# Shaping an antibody against an HPr protein

The starting design is an antibody Fv, a heavy and a light variable domain, with no reliably predicted position on its target, an HPr family phosphocarrier protein from Paenibacillus. All structures and binding effects here are computed, not measured.

Target: MRVHEFAVKEQLSREQLVHISTEASRFSSTITITYSIGESEHRIDVKSLLGMMLMIVVPGSTIRMTAAGEDDLEALEYLIPMLEGSGQYLTTD

Starting design: VH: QVQLVQSGAEVKKPGASVKVSCKASGYTFDYSDFSWVRQAPGQGIEWMGWIDGGGGTTNYAQKVQGRVTMTTDRSTSTAYMDLRSLRSDDTAVYYCARSGFPSGKSLSSYSYMDVWGQGTTVTVSS VL: DVVMTQSPLSLPVTLGQPASISCRSSQSLLRPFGIIYLNWFQQRPGQSPRRLIYKGSKRASGVPDRFSGSGSGTDFTLKISRVEAEDVGFYYCMQSLGKTYTFGGGTKVEIK

Structure prediction before any mutation:
């Protein structure tokens, strides 16, 4: 199981969230995002399009991504740049 | 500047324990995994295990499973490796090494052991 | 566990000449999304190891361009195009594919 926290740099569009969920579904690992609003902790399955669409995260917010499975680190390395909103690292591997 | 500073040299007798510390500075501790490796005199590098700085998940090499405990203290940004039931063939230089996503950058690449401590000599002699 | 076999164990070289170090893994280090889980490290005499190459062929920051990595799957090569005196030391490959990491046995590079 791999766990990393990072800041979301840009607001994610609906299209970006759909793309992230679709790409996440290509991994065998379980992939979840955890974030807090006040004292409430929210947990989202990254493979769930509906879960991703309901995520409330603004630029500069810190989120925690957890991946568990055989390809867990590969999943984090592939998906984190998409959630950070950079885009430039999605094409250079 | 990212640094890993290890505790000083140790001399131990067989059957004792040793706990080596590795203090991290210059980056976010929780985004890092900390590997411990050792190098016996005149020998190659042997990986002992790693610990996740954020969640405390550990994975140990089979050769040291049951004798090693790796822990972290997030408040001091310090990783620890405790090796018990020491034997003479545990005599080595012990290194910590950081793996993780670079702090403050968009992350296309996880870095494996990109920062190393200075090493801690542990001598086990009767 | 993934076994890493490194050759040669000792590599005497002439200054200014090329050097080549081989590393073989017991299983493929190439994953479906194109990531290669092979790293190279240098250890100069009396120093901690430092990273040279990651993802099979990418140079770490500050590593001279005379160092190059190549290979995919199970067979990997570290090359030094023109050996310099500061290149003396030990070189290790390391696989980072799974939950446990494995180093090769090391190659000693020395000036003959």
């Amino acid at each position: 199981m791999r766990v990393h926290e990072f800041a979301v740099k840009e607001q994610l569009s609906r299209e970006q969230l759909v793309h992230i969920s679709t790409e996440a579904s290509r991994f065998s690992s379980t992939i979840t995002i955890t974030y807090s609003i006040g004292e409430s902790e929210h947990r989202i399955d990254v493979k769930s399009l509906l879960g991703m669409m309901l995520m409330i995260v603004v630029p500069g917010s810190t989120i925690r991504m957890t991946a568990a499975g055989e390809d867990d680190l590969e999943a984090l390395e592939y998906l984190i740049p998409m959630l950070e909103g950079s885009g430039q690292y999605l094409t250079t591997d | 500047q990212v640094q890993l500073v290890q505790s000083g040299a140790e001399v131990k007798k067989p059957g004792a324990s040793v706990k080596v510390s590795c203090k991290a500075s210059g980056y976010t501790f929780d985004y890092s995994d900390f590997s411990w490796v050792r190098q016996a005199p005149g020998q190659g590098i042997e990986w002992m295990g790693w610990i996740d700085g954020g969640g405390g998940t550990t994975n140990y090499a089979q050769k040291v499973q049951g004798r090693v405990t790796m822990t972290t203290d997030r408040s001091t940004s310090t990783a620890y490796m405790d090796l018990r039931s020491l034997r003479s063939d545990d005599t080595a230089v012990y290194y910590c090494a950081r793996s993780g996503f670079p702090s403050g950058k968009s992350l296309s690449s996880y870095s494996y052991m990109d920062v190393w401590g200075q090493g801690t000599t542990v001598t086990v002699s009767s | 566990d993934v076994v890493m076999t490194q050759s040669p164990l000792s590599l005497p070289v002439t200054l200014g000449q090329p050097a080549s170090i081989s590393c073989r893994s017991s299983q493929s280090l190439l994953r479906p999304f194109g990531i290669i889980y092979l790293n190279w490290f240098q250890q100069r005499p009396g120093q901690s190891p430092r990273r040279l190459i990651y993802k099979g062929s990418k140079r770490a920051s500050g590593v001279p361009d005379r160092f190059s990595g190549s290979g995919s799957g199970t067979d990997f090569t570290l090359k030094i195009s023109r050996v310099e005196a500061e290149d003396v030391g030990f070189y290790y490959c390391m696989q980072s594919l799974g939950k446990t990491y494995t180093f090769g046995g090391g190659t000693k590079v020395e000036i003959k």

Numbering runs sequentially along each chain. Binder residues are labelled heavy or light, and all others belong to the target. Each variant is made from, and compared with, the best design so far, called the parent.

## Variant 1

Q: What does light K55F do in CDR-L2?

A: It comes out behind in the prediction. An aromatic ring replaces a positive charge, but neither design settles on the target, so contacts cannot explain the difference. Light Lys55 stays.

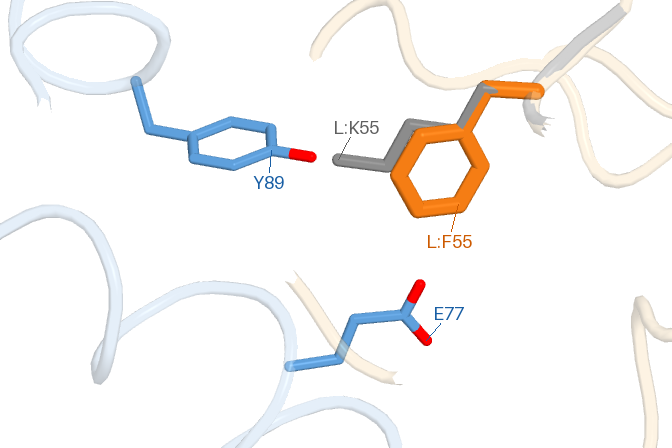
Light K55F with target Glu77 and Tyr89; close-ups show the old side chain gray, the new one orange and target residues blue. Each close-up shows one of several predicted models, with close polar atoms joined by dashes; only those that persist from model to model count as bonds in the text.

## Variant 2

Q: What about light I35T in CDR-L1 with light K99F in CDR-L3?

A: The pair is predicted to impair binding. One position becomes more polar and the other more hydrophobic. Placement remains uncertain, neither mutation can be singled out, and both are dropped.

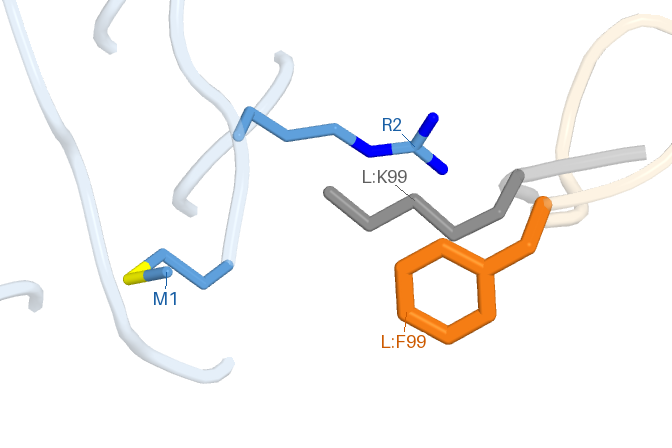
Light K99F with target Met1 and Arg2.

## Variant 3

Q: How does heavy S106E fare in CDR-H3?

A: It comes out ahead in the prediction and becomes the parent. The antibody now has a defined position, yet heavy Glu106 makes no lasting contact with the target. The effect may be indirect, perhaps through the loop's shape.

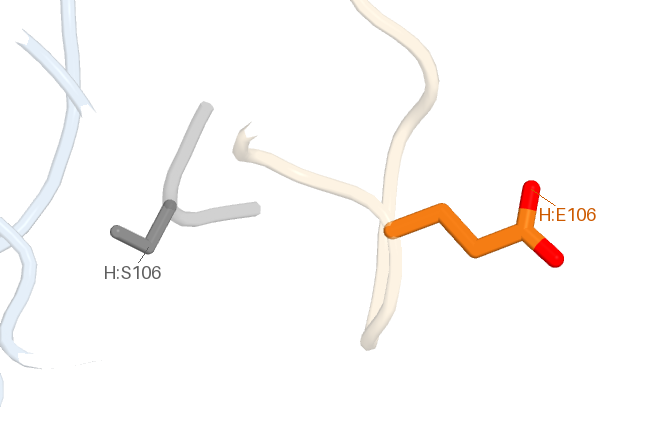
Heavy S106E, with no target residue close enough to draw.

## Variant 4

Q: What follows from light Y37H in CDR-L1?

A: Predicted binding is greatly impaired. In the parent, light Tyr37 hydrogen-bonds to Glu77 on a target helix; with histidine, the antibody's placement becomes unreliable. The shorter side chain probably cannot reach the carboxylate in the same way. Tyrosine stays.

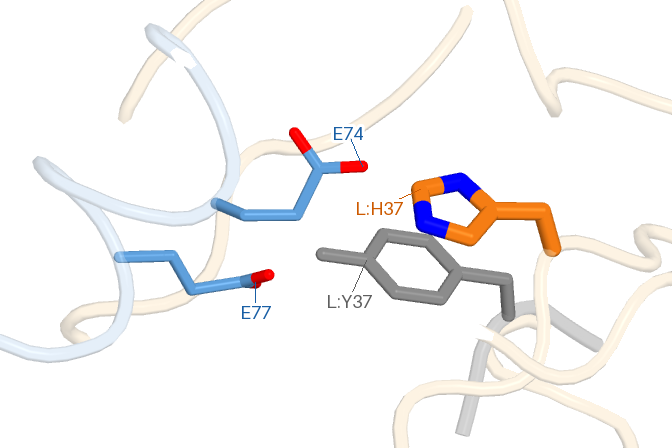
Light Y37H with target Glu74 and Glu77.

## Variant 5

Q: What does heavy S108V do in CDR-H3?

A: It falls far behind in the prediction and is dropped. The backbone of heavy Ser108 hydrogen-bonds to Glu84, whereas the variant has no dependable fit. Valine has the same backbone groups, so its branched bulk or missing hydroxyl may disturb the loop's approach.

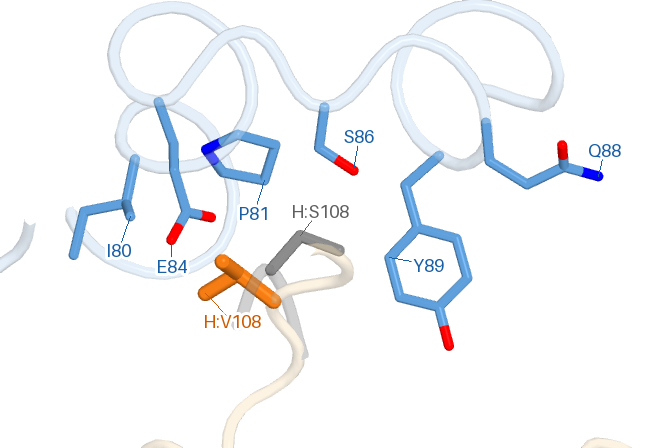
Heavy S108V with target Ile80, Pro81, Glu84, Ser86, Gln88 and Tyr89.

## Variant 6

Q: What happens with heavy F101N in CDR-H3 plus light K55R?

A: Together they are predicted to impair binding severely. In the parent, heavy Phe101 rests against His4, Leu76, Glu77 and Ile80, and light Lys55 forms a salt bridge with Glu77. The variant loses its defined position. Arginine preserves the charge, making the lost ring the likelier cause, though this pair cannot show that. Neither is kept.

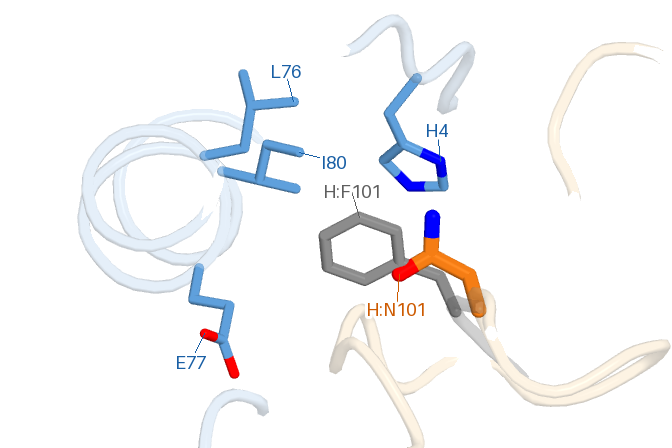
Heavy F101N with target His4, Leu76, Glu77 and Ile80.

## Variant 7

Q: How does heavy F101Y compare?

A: It comes out behind in the prediction. Tyrosine still meets His4 and Ile80 but loses Leu76 and Glu77. The added hydroxyl may shift the ring within this partly hydrophobic patch. Phenylalanine stays.

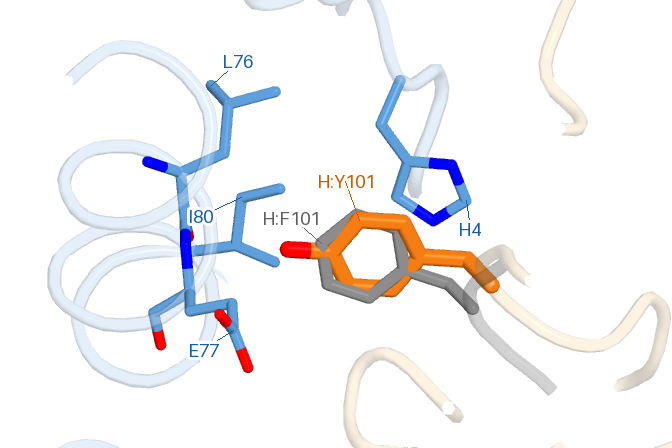
Heavy F101Y with target His4, Leu76, Glu77 and Ile80.

## Variant 8

Q: What comes of heavy Y110R and heavy Y112M, both in CDR-H3?

A: The variant lands far behind in the prediction and is discarded. Heavy Tyr110 hydrogen-bonds to Arg2 and lies against Leu73 and Glu77, while heavy Tyr112 also covers Leu73. After the change, no convincing arrangement remains. Flexible chains may cover Leu73 less well than rings, and the new arginine could repel Arg2; these effects cannot be separated.

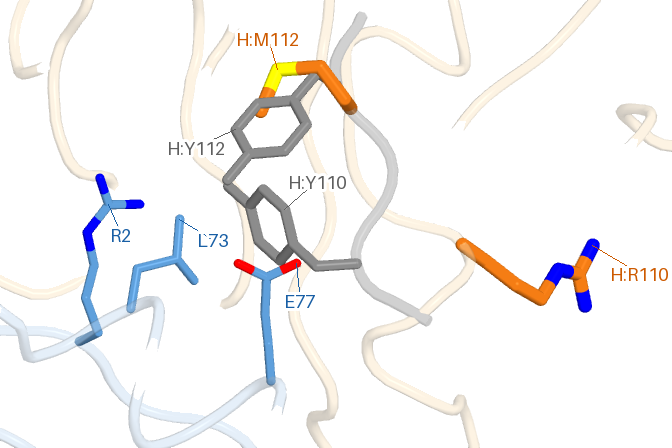
Heavy Y110R and Y112M with target Arg2, Leu73 and Glu77.

## Variant 9

Q: What does heavy F101N do alone?

A: It is predicted to impair binding sharply and is dropped. The ring against His4, Leu76, Glu77 and Ile80 is gone, and placement again becomes uncertain. This mutation therefore suffices for a large loss, probably because a small amide cannot cover that surface. Light K55R remains untested by itself.

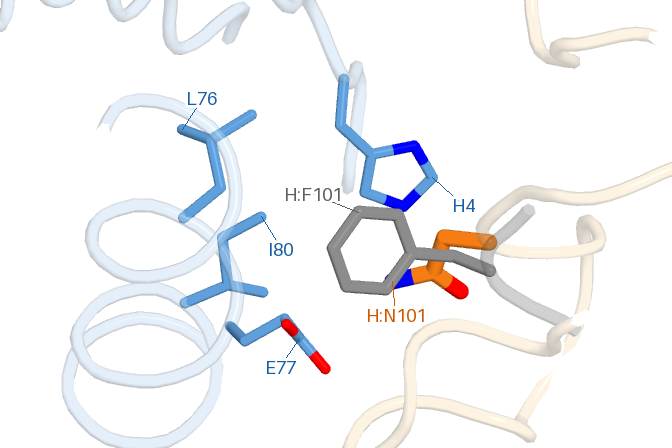
Heavy F101N with target His4, Leu76, Glu77 and Ile80.

## Variant 10

Q: What about heavy D52L in CDR-H2 with heavy Y110F?

A: The pair comes out far ahead in the prediction and becomes the parent. Heavy Asp52 only grazes Met1, whereas leucine lies against Arg2, and heavy Asp33 now contacts Arg2 too. Heavy Phe110 gives up the hydrogen bond to Arg2 but keeps Leu73 and Glu77. Leucine may suit the hydrocarbon stretch of the arginine, while the ring at heavy 110 seems to matter more than its hydroxyl. Neither mutation can be credited alone.

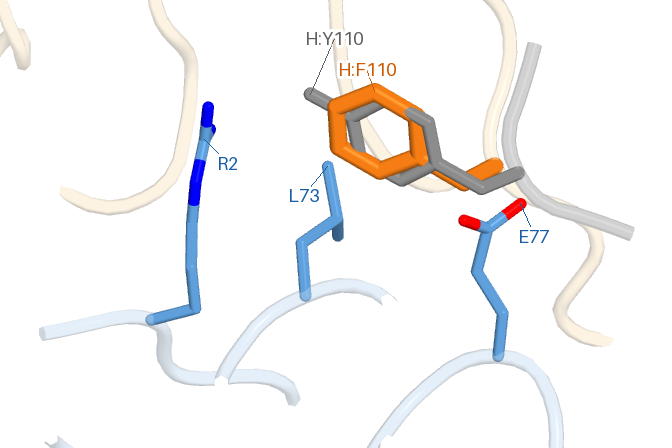
Heavy Y110F with target Arg2, Leu73 and Glu77.

## Variant 11

Q: How do heavy L107V and heavy Y112L fare in CDR-H3?

A: They are predicted to impair binding greatly. Heavy Leu107 sits against Glu84 and Ser86, while valine merely brushes Lys9, Glu84, Gln88 and Tyr89. Heavy Tyr112 covers Leu73 and hydrogen-bonds to Glu77, but leucine there holds no stable contact. Heavy Asp33 also loses Arg2, and heavy Phe101 loses Leu73. Despite a new backbone hydrogen bond between heavy Glu106 and Lys9, the smaller side chains seem to loosen the interface. Both are dropped.

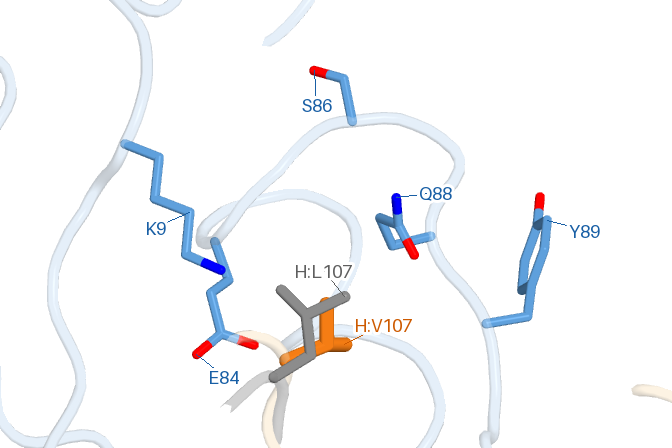
Heavy L107V with target Lys9, Glu84, Ser86, Gln88 and Tyr89.

## Variant 12

Q: What follows from heavy T57D in CDR-H2 with light F33H in CDR-L1?

A: The pair is predicted to improve binding and is carried forward. Heavy Thr57 hardly reaches Met1, but aspartate hydrogen-bonds to its backbone. Light His33 keeps the phenylalanine's contacts with Phe27, Glu74 and Tyr78, gives up Arg26, and adds a hydrogen bond to Glu74. Light Tyr37 now lies against Glu77, while light Lys55 loses its salt bridge there. Either new hydrogen bond, or both, could account for the gain.

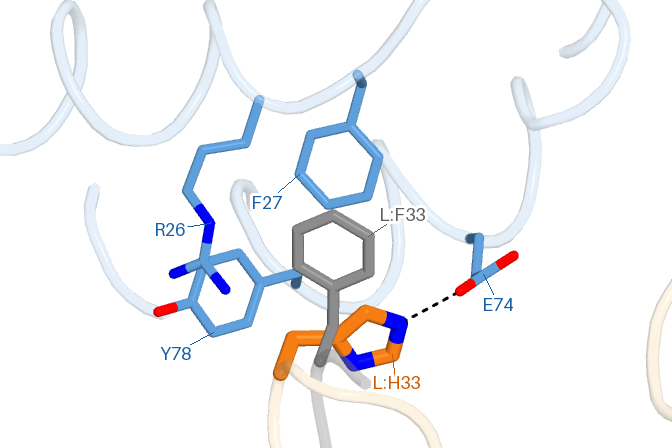
Light F33H with target Arg26, Phe27, Glu74 and Tyr78.

## Variant 13

Q: What do heavy W50V in CDR-H2 and heavy P102R in CDR-H3 do?

A: They come out behind in the prediction and are dropped. Heavy Trp50 just skims Arg2, heavy Pro102 skims His4, and neither replacement keeps a contact. Heavy Phe101 gains Glu77, but heavy Asp33 loses Arg2 and light Tyr37 its packing with Glu77. The bulky tryptophan or the rigid proline may help position its neighbours.

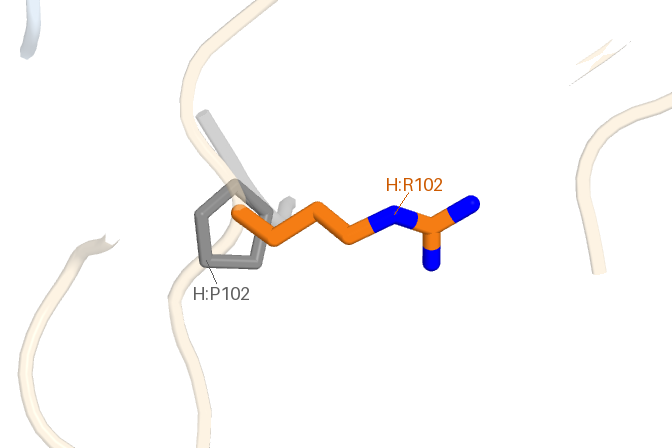
Heavy P102R, with no target residue close enough to draw.

## Variant 14

Q: How does heavy F101Y fare in the current parent?

A: It comes out about level in the prediction, and the parent stays. Tyrosine retains His4 and Ile80 but loses Leu73 and Leu76, while light Lys99 shifts from Glu70 to Leu73. The contacts do not clearly explain why the earlier penalty disappears. A mutation's cost can depend on the surrounding design.

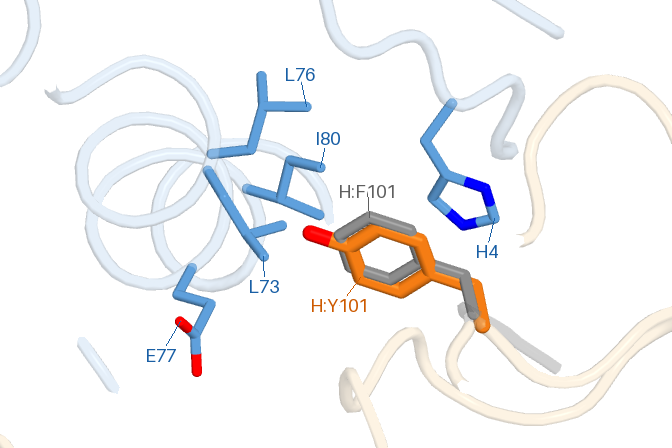
Heavy F101Y with target His4, Leu73, Leu76, Glu77 and Ile80.

## Variant 15

Q: What happens with heavy D33P in CDR-H1 plus heavy Y112N?

A: The variant falls far behind in the prediction. Heavy Asp33 forms a salt bridge with Arg2, and heavy Tyr112 lies against Leu73 and Glu77, hydrogen-bonding to the latter. With both replaced, the antibody has no trustworthy placement. Proline removes the charge and asparagine the ring; either could be responsible, and neither is kept.

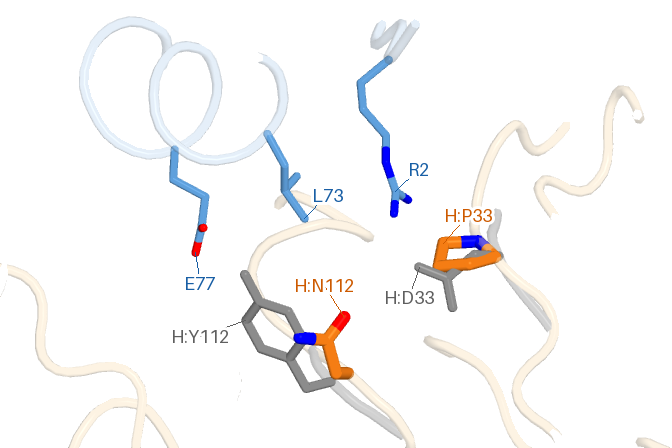
Heavy Y112N and D33P with target Arg2, Leu73 and Glu77.

## Variant 16

Q: What does heavy L52E do?

A: It is predicted to impair binding substantially. Glutamate keeps the leucine's contact with Arg2 and adds a salt bridge. However, heavy Asp33 loses its packing with Arg2, heavy Asp57 its bond to Met1, and light Tyr37 its packing with Glu77. Light Lys99 also ends up near the similarly charged Arg2. Another acid may compete with the nearby aspartates, so the salt bridge seems to cost more than it returns. Leucine stays.

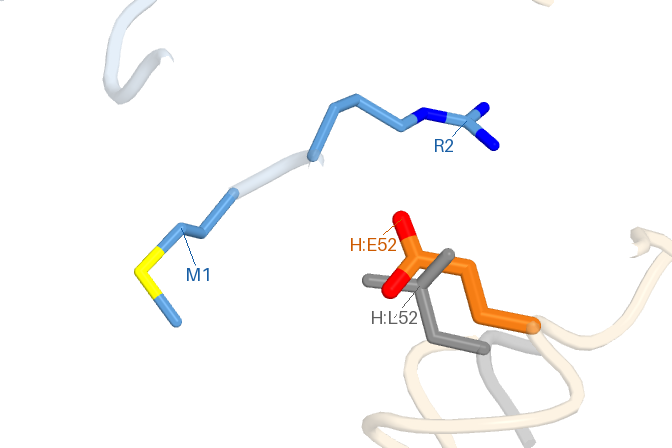
Heavy L52E with target Met1 and Arg2.

## What this target wants

The best design is variant 12, carrying heavy D52L, T57D, S106E and Y110F with light F33H. It comes out far ahead of the start in the prediction, with a confidently modelled interface.

Final design: VH: QVQLVQSGAEVKKPGASVKVSCKASGYTFDYSDFSWVRQAPGQGIEWMGWILGGGGDTNYAQKVQGRVTMTTDRSTSTAYMDLRSLRSDDTAVYYCARSGFPSGKELSSFSYMDVWGQGTTVTVSS VL: DVVMTQSPLSLPVTLGQPASISCRSSQSLLRPHGIIYLNWFQQRPGQSPRRLIYKGSKRASGVPDRFSGSGSGTDFTLKISRVEAEDVGFYYCMQSLGKTYTFGGGTKVEIK

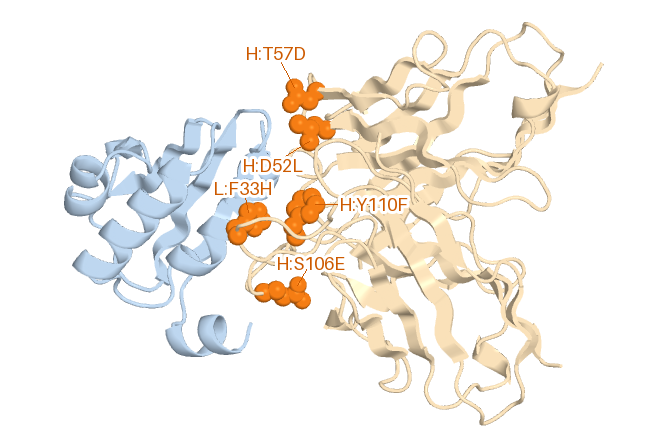
The final complex, with the target pale blue, the binder pale orange and side chains that differ from the start as orange spheres.

The predictions favor aromatic rings over the helical patch around Leu73: heavy Phe101 reaches His4, Leu73, Leu76 and Ile80, while heavy Phe110 and Tyr112 cover Leu73 and Glu77. Tyrosine at heavy 101 is at best neutral.

The target's glutamates suit hydrogen-bond donors and positive charges. Heavy Tyr112 and light Tyr37 bond to Glu77, light His33 and Arg31 engage Glu74, and heavy Ser108 bonds to Glu84 and His4, with heavy Leu107 alongside against Lys9, Glu84 and Tyr89.

At the target's N-terminus, the favored arrangement puts an acid at heavy 33 and a hydrophobic side chain at heavy 52 against Arg2. Heavy Asp57 bonds to the Met1 backbone, and heavy Tyr31 to Glu5. Several of these preferences rest on paired mutations or modelled contacts alone. Heavy Glu106 is favored too, apparently indirectly.

The predictions argue against asparagine at heavy 101, histidine at light 37, valine at heavy 108 and glutamate at heavy 52. They also discourage giving up the ring at heavy 112, although that change always comes with another mutation.